# Redesigning a nanobody against a DUF3168 domain-containing protein

The target is a DUF3168 domain-containing protein: MDPQQEIFTELRARLLRLFPNSVYDGALPDASTPYPFLYLGESTADDDANKSAVFGEVTQSVHVWMADVKKRGTLSSMMLDVKKVARAINRTKNFQWQVSGIHQTILPDKTTKTPLLHGVVEMTFSFS

The starting nanobody, numbered sequentially like the target, is: EVQLVESGGGLVQAGGSLRLSCVASGITLKHRINAWYRQPPGNERDWVATIEGELKLYADSVKGRFTVSRDNAKNTLYLQMNSLEPEDTATYYCWDLRTDIWGQGTLVTVSS

Here is the predicted structure of the unmutated complex.
């Protein structure tokens, strides 16, 4: 009953339903991987005893890559979908969940021969 | 107070190398998403590199020449810059995603 594993598995499953065959974790996928794709980055867990309902937090990043810099609106829409998916996770087998923080950025590379857009969404999930 | 302080900039000939440092205080860099950006004179701030754990990402313009790294014991972010070109001339900034805090910047000038 590892809360870090439960939220990771649930988030991954929901993202795969929305973005079939396009969600990766562990090692970064190889250069031949079709764009767009999502990558679940580092996950960290902090267990915290507090005087109320929250038992801890899990921070999980989701990276989104697009091969076309002219598709910034599309990237923004995908990042919004990631956030909507995360906010919809209220319960896993052993825990209740709430998103308690989101940080995001878009990393354009204007000087490249193979222009890419790279979105990062870092989400903090509180569990009880 | 959270601070990021860059150092290691300077004047270097094309083809040369520099290592930039970004020392953090008020936060622990381990497990964070940190990045280097640069602002060429008269231009907008451009993304250079990002580090998250073992994940290291680079703008195409610097791939193979620059390496981002982090020494968690020293709470310091690094950018090793090799094979420098005049187009790399910029003020380099480090950044922390979670706090949205930027360093003050360190100037790198690459002469031909």
């Amino acid at each position: 009953m590892d809360p870090q594993q439960e939220i990771f598995t649930e988030l991954r499953a929901r993202l795969l339903r929305l973005f079939p065959n396009s969600v990766y974790d562990g090692a970064l996928p190889d250069a031949s991987t079709p764009y767009p794709f999502l990558y679940l980055g580092e996950s960290t867990a902090d267990d915290d005893a507090n005087k109320s309902a929250v038992f801890g937090e899990v921070t999980q990043s989701v990276h989104v890559w697009m091969a076309d810099v002219k598709k910034r609106g599309t990237l923004s829409s995908m990042m919004l979908d990631v956030k909507k998916v995360a906010r919809a996770i209220n319960r896993t087998k052993n825990f209740q969940w709430q998103v308690s923080g989101i940080h995001q950025t878009i990393l354009p590379d204007k000087t490249t021969k193979t222009p890419l857009l790279h979105g990062v969404v870092e989400m903090t999930f509180s569990f009880s | 107070e959270v601070q990021l302080v860059e150092s290691g900039g300077g004047l270097v000939q094309a083809g040369g190398s520099l290592r930039l440092s970004c020392v953090a205080s008020g936060i622990t860099l381990k497990h964070r998403i940190n990045a280097w950006y640069r602002q060429p004179p008269g231009n907008e701030r451009d993304w250079v590199a990002t580090i998250e754990g073992e994940l290291k990402l680079y703008a195409d313009s610097v791939k193979g020449r620059f390496t981002v790294s982090r020494d968690n014991a020293k709470n310091t972010l690094y950018l090793q810059m090799n094979s420098l070109e005049p187009e790399d001339t910029a003020t380099y900034y480090c950044w922390d995603l979670r706090t949205d805090i930027w360093g003050q910047g360190t100037l790198v000038t690459v002469s031909s």

All structures and effects on binding here are computed, and none has been tested experimentally.

## CDR2 and the surrounding surface

Does L57->I, in the binder's CDR2 loop, raise binding? It is predicted to, and the substitution is kept. Both side chains rest against the target's W65. Isoleucine branches closer to the backbone and may fit that aromatic ring better. The binder's D60 also loses a close approach to the target's D109, which could ease repulsion between the acids.

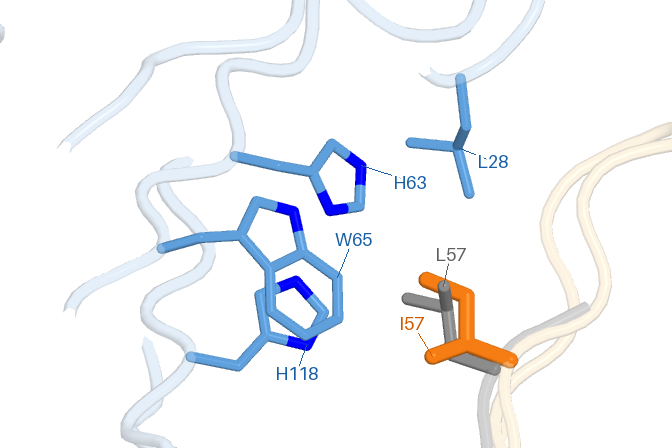
L57->I near target L28, H63, W65 and H118, with the old side chain gray, the new one orange and target residues blue. Each close-up shows one of several predicted models, with close polar atoms joined by dashes; a bond that most other predictions lack is treated as absent in the text.

Would a variant with E54->K in CDR2 and D100->S in CDR3 outperform the best design so far? In the model it would, and both are carried forward. Neither position holds a steady contact with the target before or after. Together they make the binder less negative, which may suit a site containing the target's E42, D109 and E122. The backbone of binder D60 also gains a hydrogen bond to target T111.

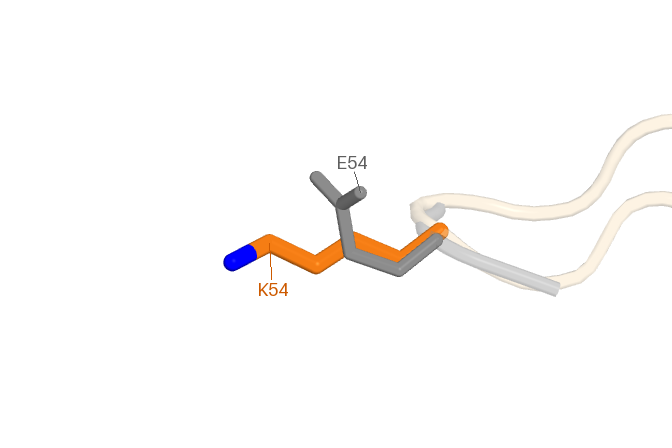
E54->K, with no target residue close enough to be drawn.

Do I33->L in CDR1 and A59->E in CDR2 weaken or strengthen the binder's grip? They weaken the predicted grip greatly and are dropped. The old residues only graze the target, whereas L33 presses on its V120 and E59 on its K110. Meanwhile, binder W47 trades target L107 for T111, and binder I57 leaves target W65. The new contacts may come at the expense of better ones, though neither substitution can be singled out.

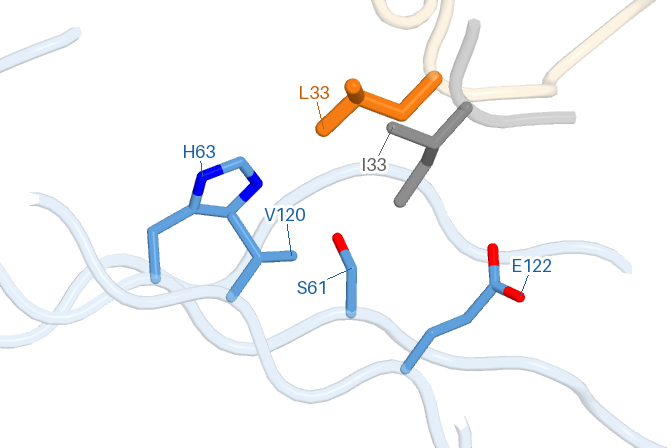
I33->L near target S61, H63, V120 and E122.

## Around the target's E42

How do E52->L and Y58->M, both in CDR2, affect complex formation? It is predicted to be strongly disfavored, so neither is kept. Binder E52 hydrogen-bonds to the target's S61, H63 and E42 backbone, while binder Y58 only brushes target D109. The variant cannot be placed reliably, so its contacts are unknown. Leucine's side chain cannot form glutamate's hydrogen bonds, a plausible cause, although Y58->M may contribute.

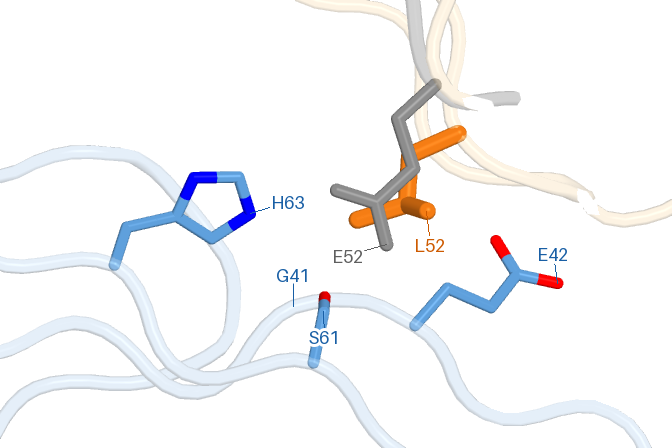
E52->L near target G41, E42, S61 and H63.

What happens to binding when the binder carries E52->D? Predicted binding deteriorates sharply, and E52 stays. Aspartate keeps the charge and the hydrogen bonds to target S61 and H63, but loses the bond to the target's E42 backbone. Being one carbon shorter, it probably cannot reach that backbone, yet it still sits near E42's negative charge.

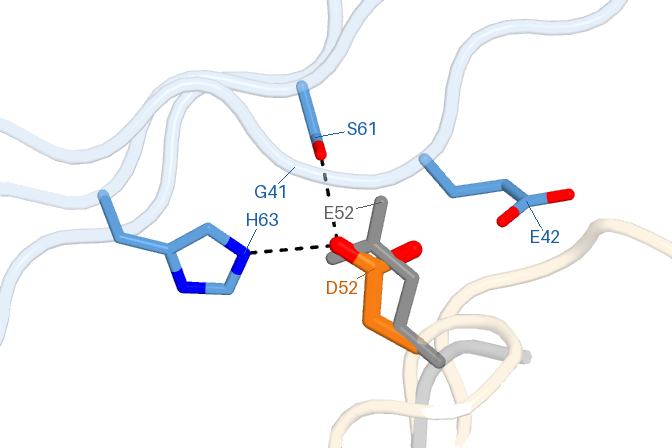
E52->D near target G41, E42, S61 and H63.

Does H31->K, in CDR1, strengthen binding? No, modeled binding gets weaker, and H31 is retained. Lysine lies against target T44 as histidine does, but the hydrogen bond to target E42 disappears and no salt bridge replaces it. Placing a hydrogen-bonding group precisely seems to matter more here than adding positive charge.

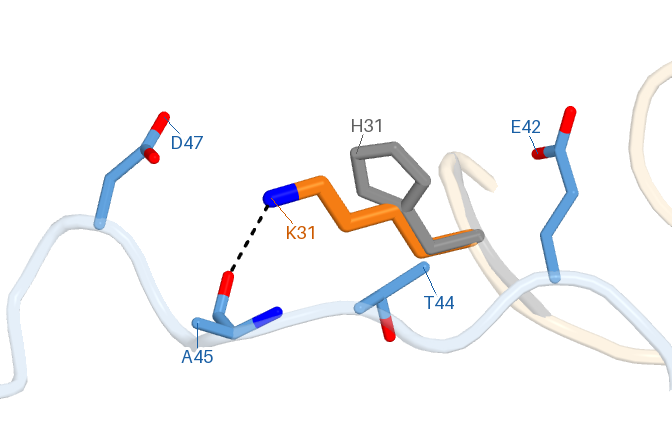
H31->K near target E42, T44, A45 and D47.

## CDR2 and CDR3 across the target's strands

Do the CDR3 substitutions W95->R and R98->K raise binding? They don't: predicted binding falls steeply, and both are discarded. Binder W95 rests on target T105, while binder R98 contacts target H103 and forms a salt bridge with target E122. No dependable structure emerges for the variant complex. Replacing a broad aromatic ring with a flexible, charged chain may spoil the packing, but this round cannot separate the substitutions.

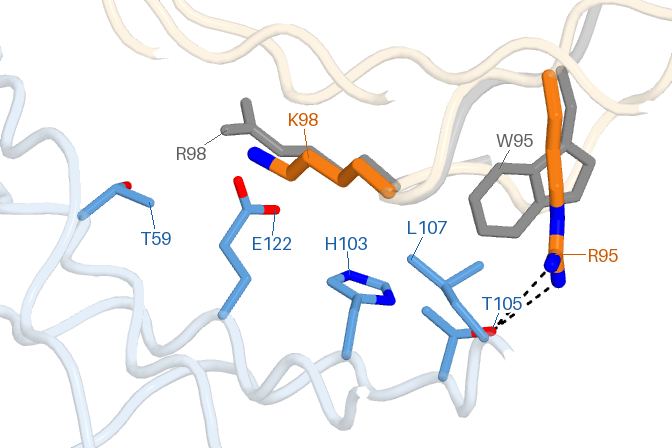
W95->R and R98->K near target T59, H103, T105, L107 and E122.

Would G53->P, in CDR2, beat the best design so far? No, it is predicted to bind far less well and is set aside. Glycine makes only glancing contact with target E42, and the proline variant has no trustworthy placement. Proline restricts the backbone, so it may distort the turn that positions the binder's neighboring E52.

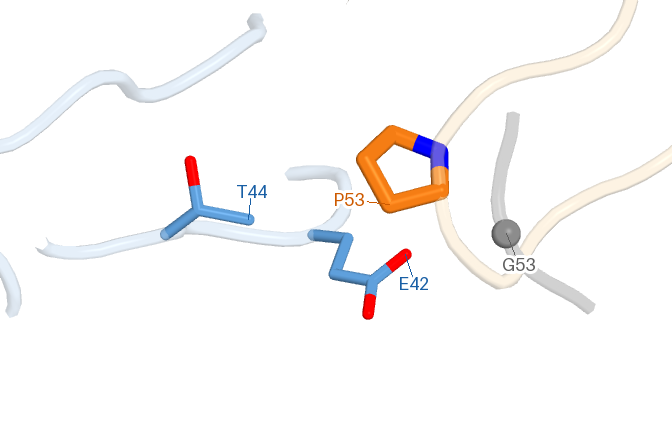
G53->P near target E42 and T44.

Does T50->M, in CDR2, loosen or tighten the binder's hold? It tightens the predicted hold and joins the best design so far. Threonine hardly reaches target L107, while methionine settles against both L107 and the target's H63. The longer, flexible, nonpolar side chain probably fills space left open over these strands.

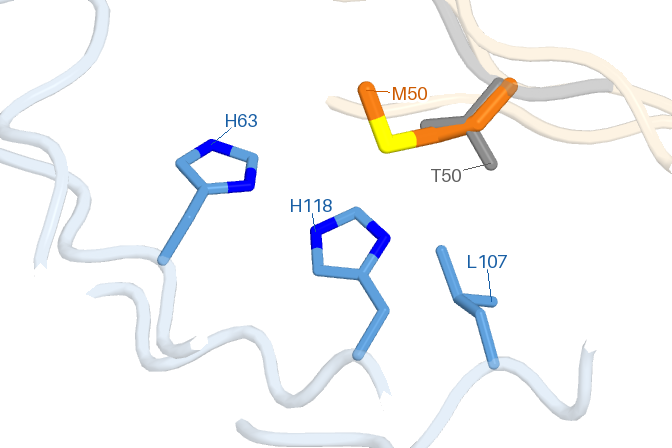
T50->M near target H63, L107 and H118.

What do I57->M and W95->Y do to complex formation? They are predicted to disfavor it heavily, and neither is adopted. Binder M57 still meets target W65 and also reaches T111, but binder Y95 loses tryptophan's contact with target T105. That suggests the smaller ring is a liability, although methionine could also fit less well than isoleucine.

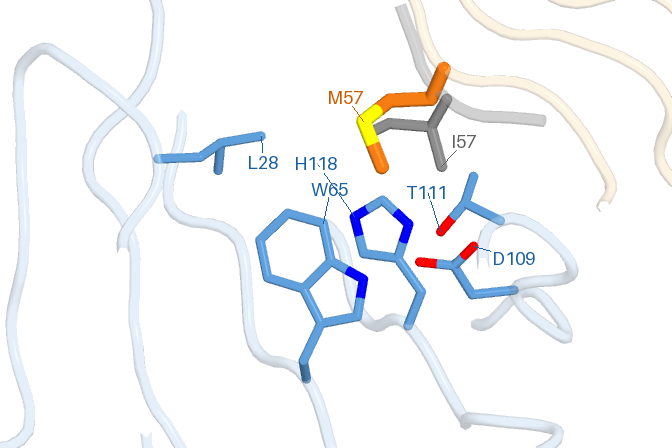
I57->M near target L28, W65, D109, T111 and H118.

What happens to binding with M50->T and I57->N? It is expected to deteriorate badly, so M50 and I57 remain. The model finds no convincing arrangement for this complex. Restoring threonine presumably gives up methionine's packing on target H63 and L107, and polar asparagine is probably a poorer partner than isoleucine for target W65.

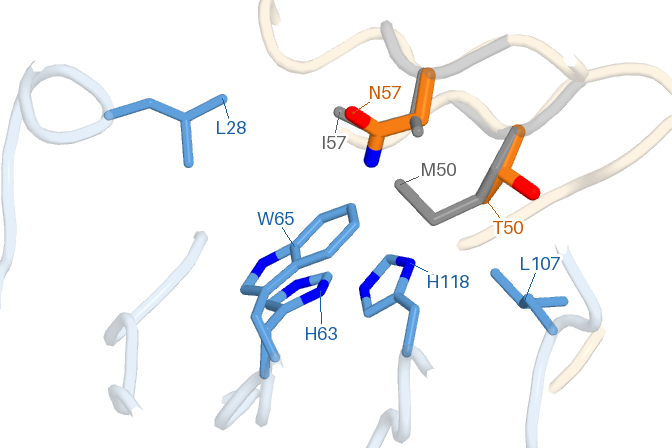
M50->T and I57->N, laid onto the earlier design's pose, near target L28, H63, W65, L107 and H118.

Do I33->V and the CDR3 substitution L97->H strengthen binding? No, computed binding gets much weaker, and the pair is dropped. Position 33 stays at the margin of contact. Binder L97 lies across target H103, Q104 and T105, and histidine there adds hydrogen bonds to H103, T105 and the V120 backbone. However, binder W47 and M50 both lose target L107. The added bonds may not repay that loss or the cost of burying a polar ring.

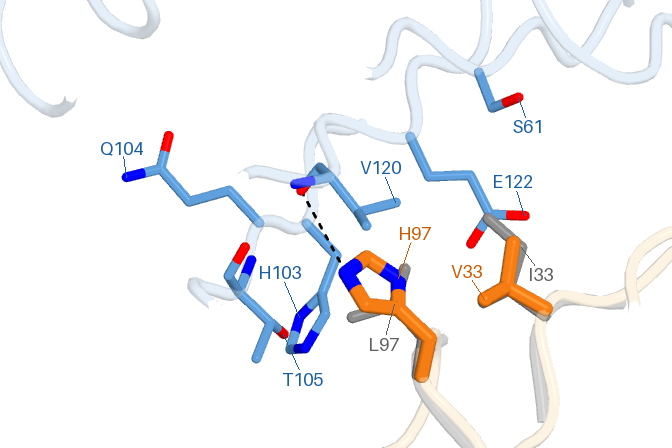
I33->V and L97->H near target S61, H103, Q104, T105, V120 and E122.

Does E52->D raise binding now that M50 is present? It doesn't: predicted binding again drops a long way, and glutamate stays. Aspartate keeps its bonds to target S61 and H63 but misses the E42 backbone, as before. Binder M50 and L55 gain packing, while binder W47 and D60 lose target D109. The repeated result supports the idea that position 52 needs glutamate's reach.

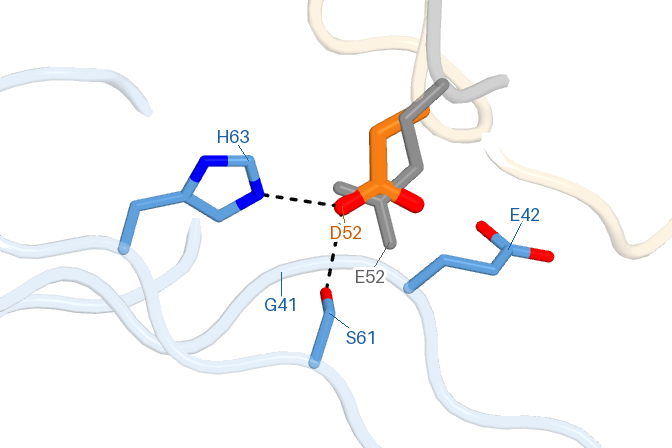
E52->D beside target G41, E42, S61 and H63.

## The target's H103 and E122, and the D109 edge

Would I57->V with R98->D outperform the best design so far? No, the pair is predicted to underperform and is not kept. Valine still meets target W65, and aspartate preserves the contacts with target H103. But the salt bridge to target E122 gives way to neighboring negative charges, a likely penalty, though valine's smaller size may also matter.

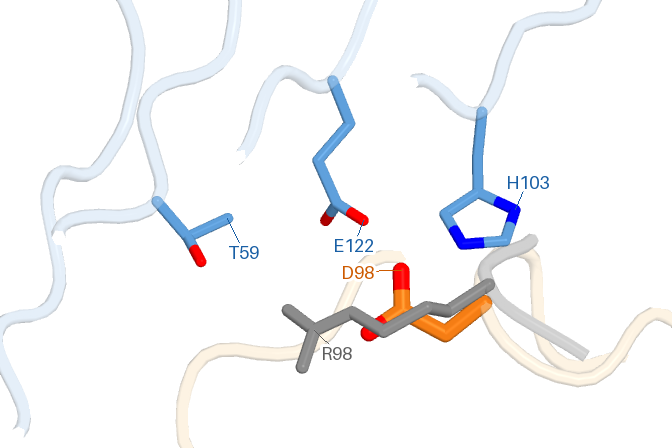
R98->D near target T59, H103 and E122.

Do A59->S and L97->V weaken or strengthen the grip? They weaken it severely in the prediction, and both are rejected. Binder A59 only skims target D109, whereas binder L97 covers target H103, Q104 and T105. Valine may be too short for that stretch, but the variant's placement is too uncertain for contacts to explain the result.

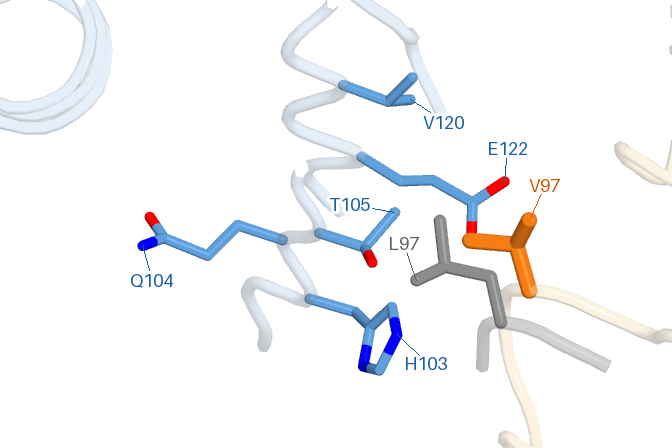
L97->V near target H103, Q104, T105, V120 and E122.

How does complex formation respond to A59->V and R98->K? It is predicted to be essentially unaffected, so the best design so far stands. Valine makes fuller contact with target D109, while lysine keeps target H103 but loses the salt bridge to E122. A gain and a loss may cancel, or both may be small. Since lysine is tolerated here, W95->R looks the likelier cause of the earlier drop with R98->K.

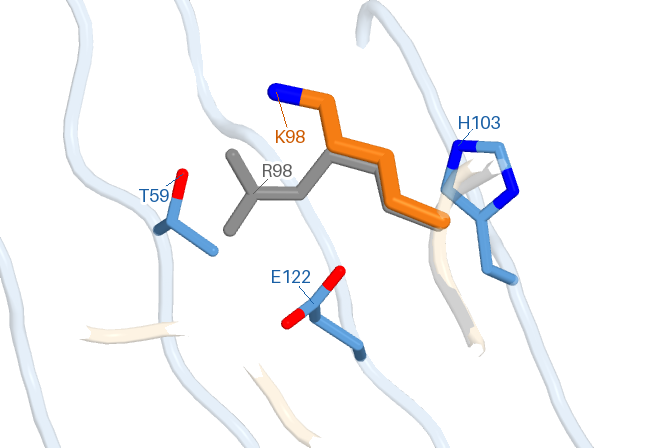
R98->K near target T59, H103 and E122.

What becomes of binding with I57->K and L97->R? It is predicted to deteriorate greatly, and neither is carried forward. The variant has no reliable bound structure. Both substitutions put charges where nonpolar side chains meet the target, at W65 and along H103 to T105, and shedding water from those charges is probably costly.

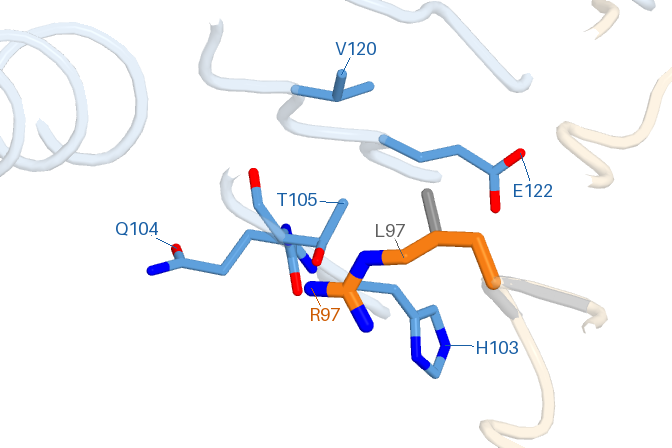
L97->R, laid onto the earlier design's pose, near target H103, Q104, T105, V120 and E122.

Do A59->Y and L97->F strengthen binding? Yes, predicted binding improves, and both are kept. Where alanine just reaches target D109, tyrosine lies against D109 and K110 and hydrogen-bonds to the target's P108 backbone. Phenylalanine retains leucine's partners and extends to target V120 and E122. Binder W47 also bonds to the P108 backbone, although it and M50 lose target L107, and M50 loses target H63. The larger rings seem to outweigh those losses, but neither can take sole credit.

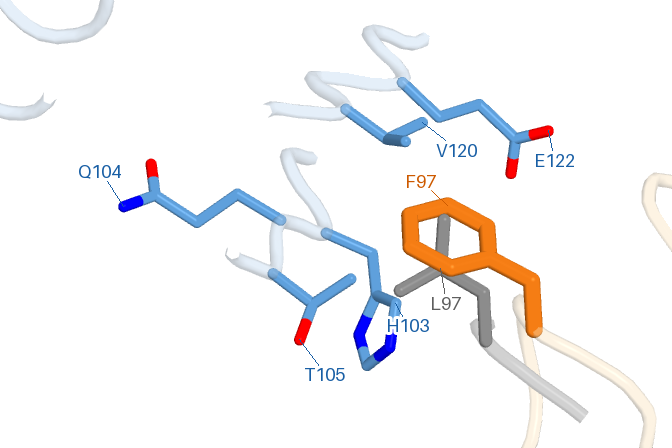
L97->F near target H103, Q104, T105, V120 and E122.

## The whole interface

The best design overall carries T50->M, E54->K, L57->I, A59->Y, L97->F and D100->S, and is predicted to bind far better than the starting nanobody. Its sequence is: EVQLVESGGGLVQAGGSLRLSCVASGITLKHRINAWYRQPPGNERDWVAMIEGKLKIYYDSVKGRFTVSRDNAKNTLYLQMNSLEPEDTATYYCWDFRTSIWGQGTLVTVSS

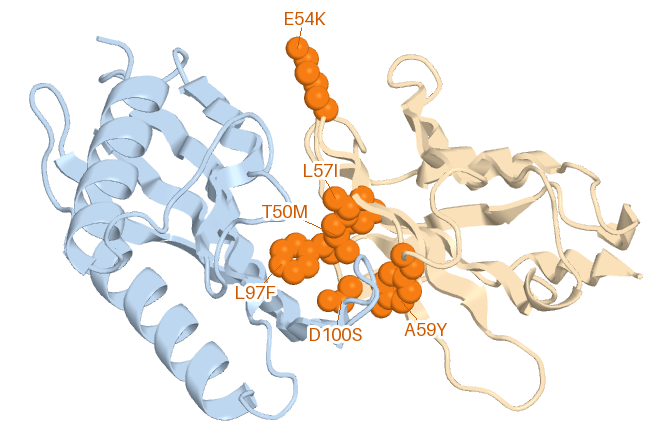
The final complex, with the target pale blue, the binder pale orange and side chains that differ from the start as orange spheres.

Around the target's E42, S61 and H63, the predictions favor precisely placed polar groups: histidine at binder position 31 and glutamate at 52, with glycine at 53. Along the target's H103 to T105, they favor a large nonpolar residue such as phenylalanine at 97. Nearby, binder R98 pairs with target E122, and binder S100 hydrogen-bonds to target H103. At the target's P108 to T111, they favor aromatics that can also hydrogen-bond, the binder's W47 and Y59, supported by a salt bridge from binder D46 to target K110.

The predictions also favor methionine at 50, isoleucine at 57 and probably tryptophan at 95, although none is a main contact in the final model. They argue against shortening E52, or placing proline at 53 or lysine at 31. More tentatively, because these substitutions come in pairs, they disfavor an acid at 98, polar or charged residues at 57, and small, polar or charged ones at 97.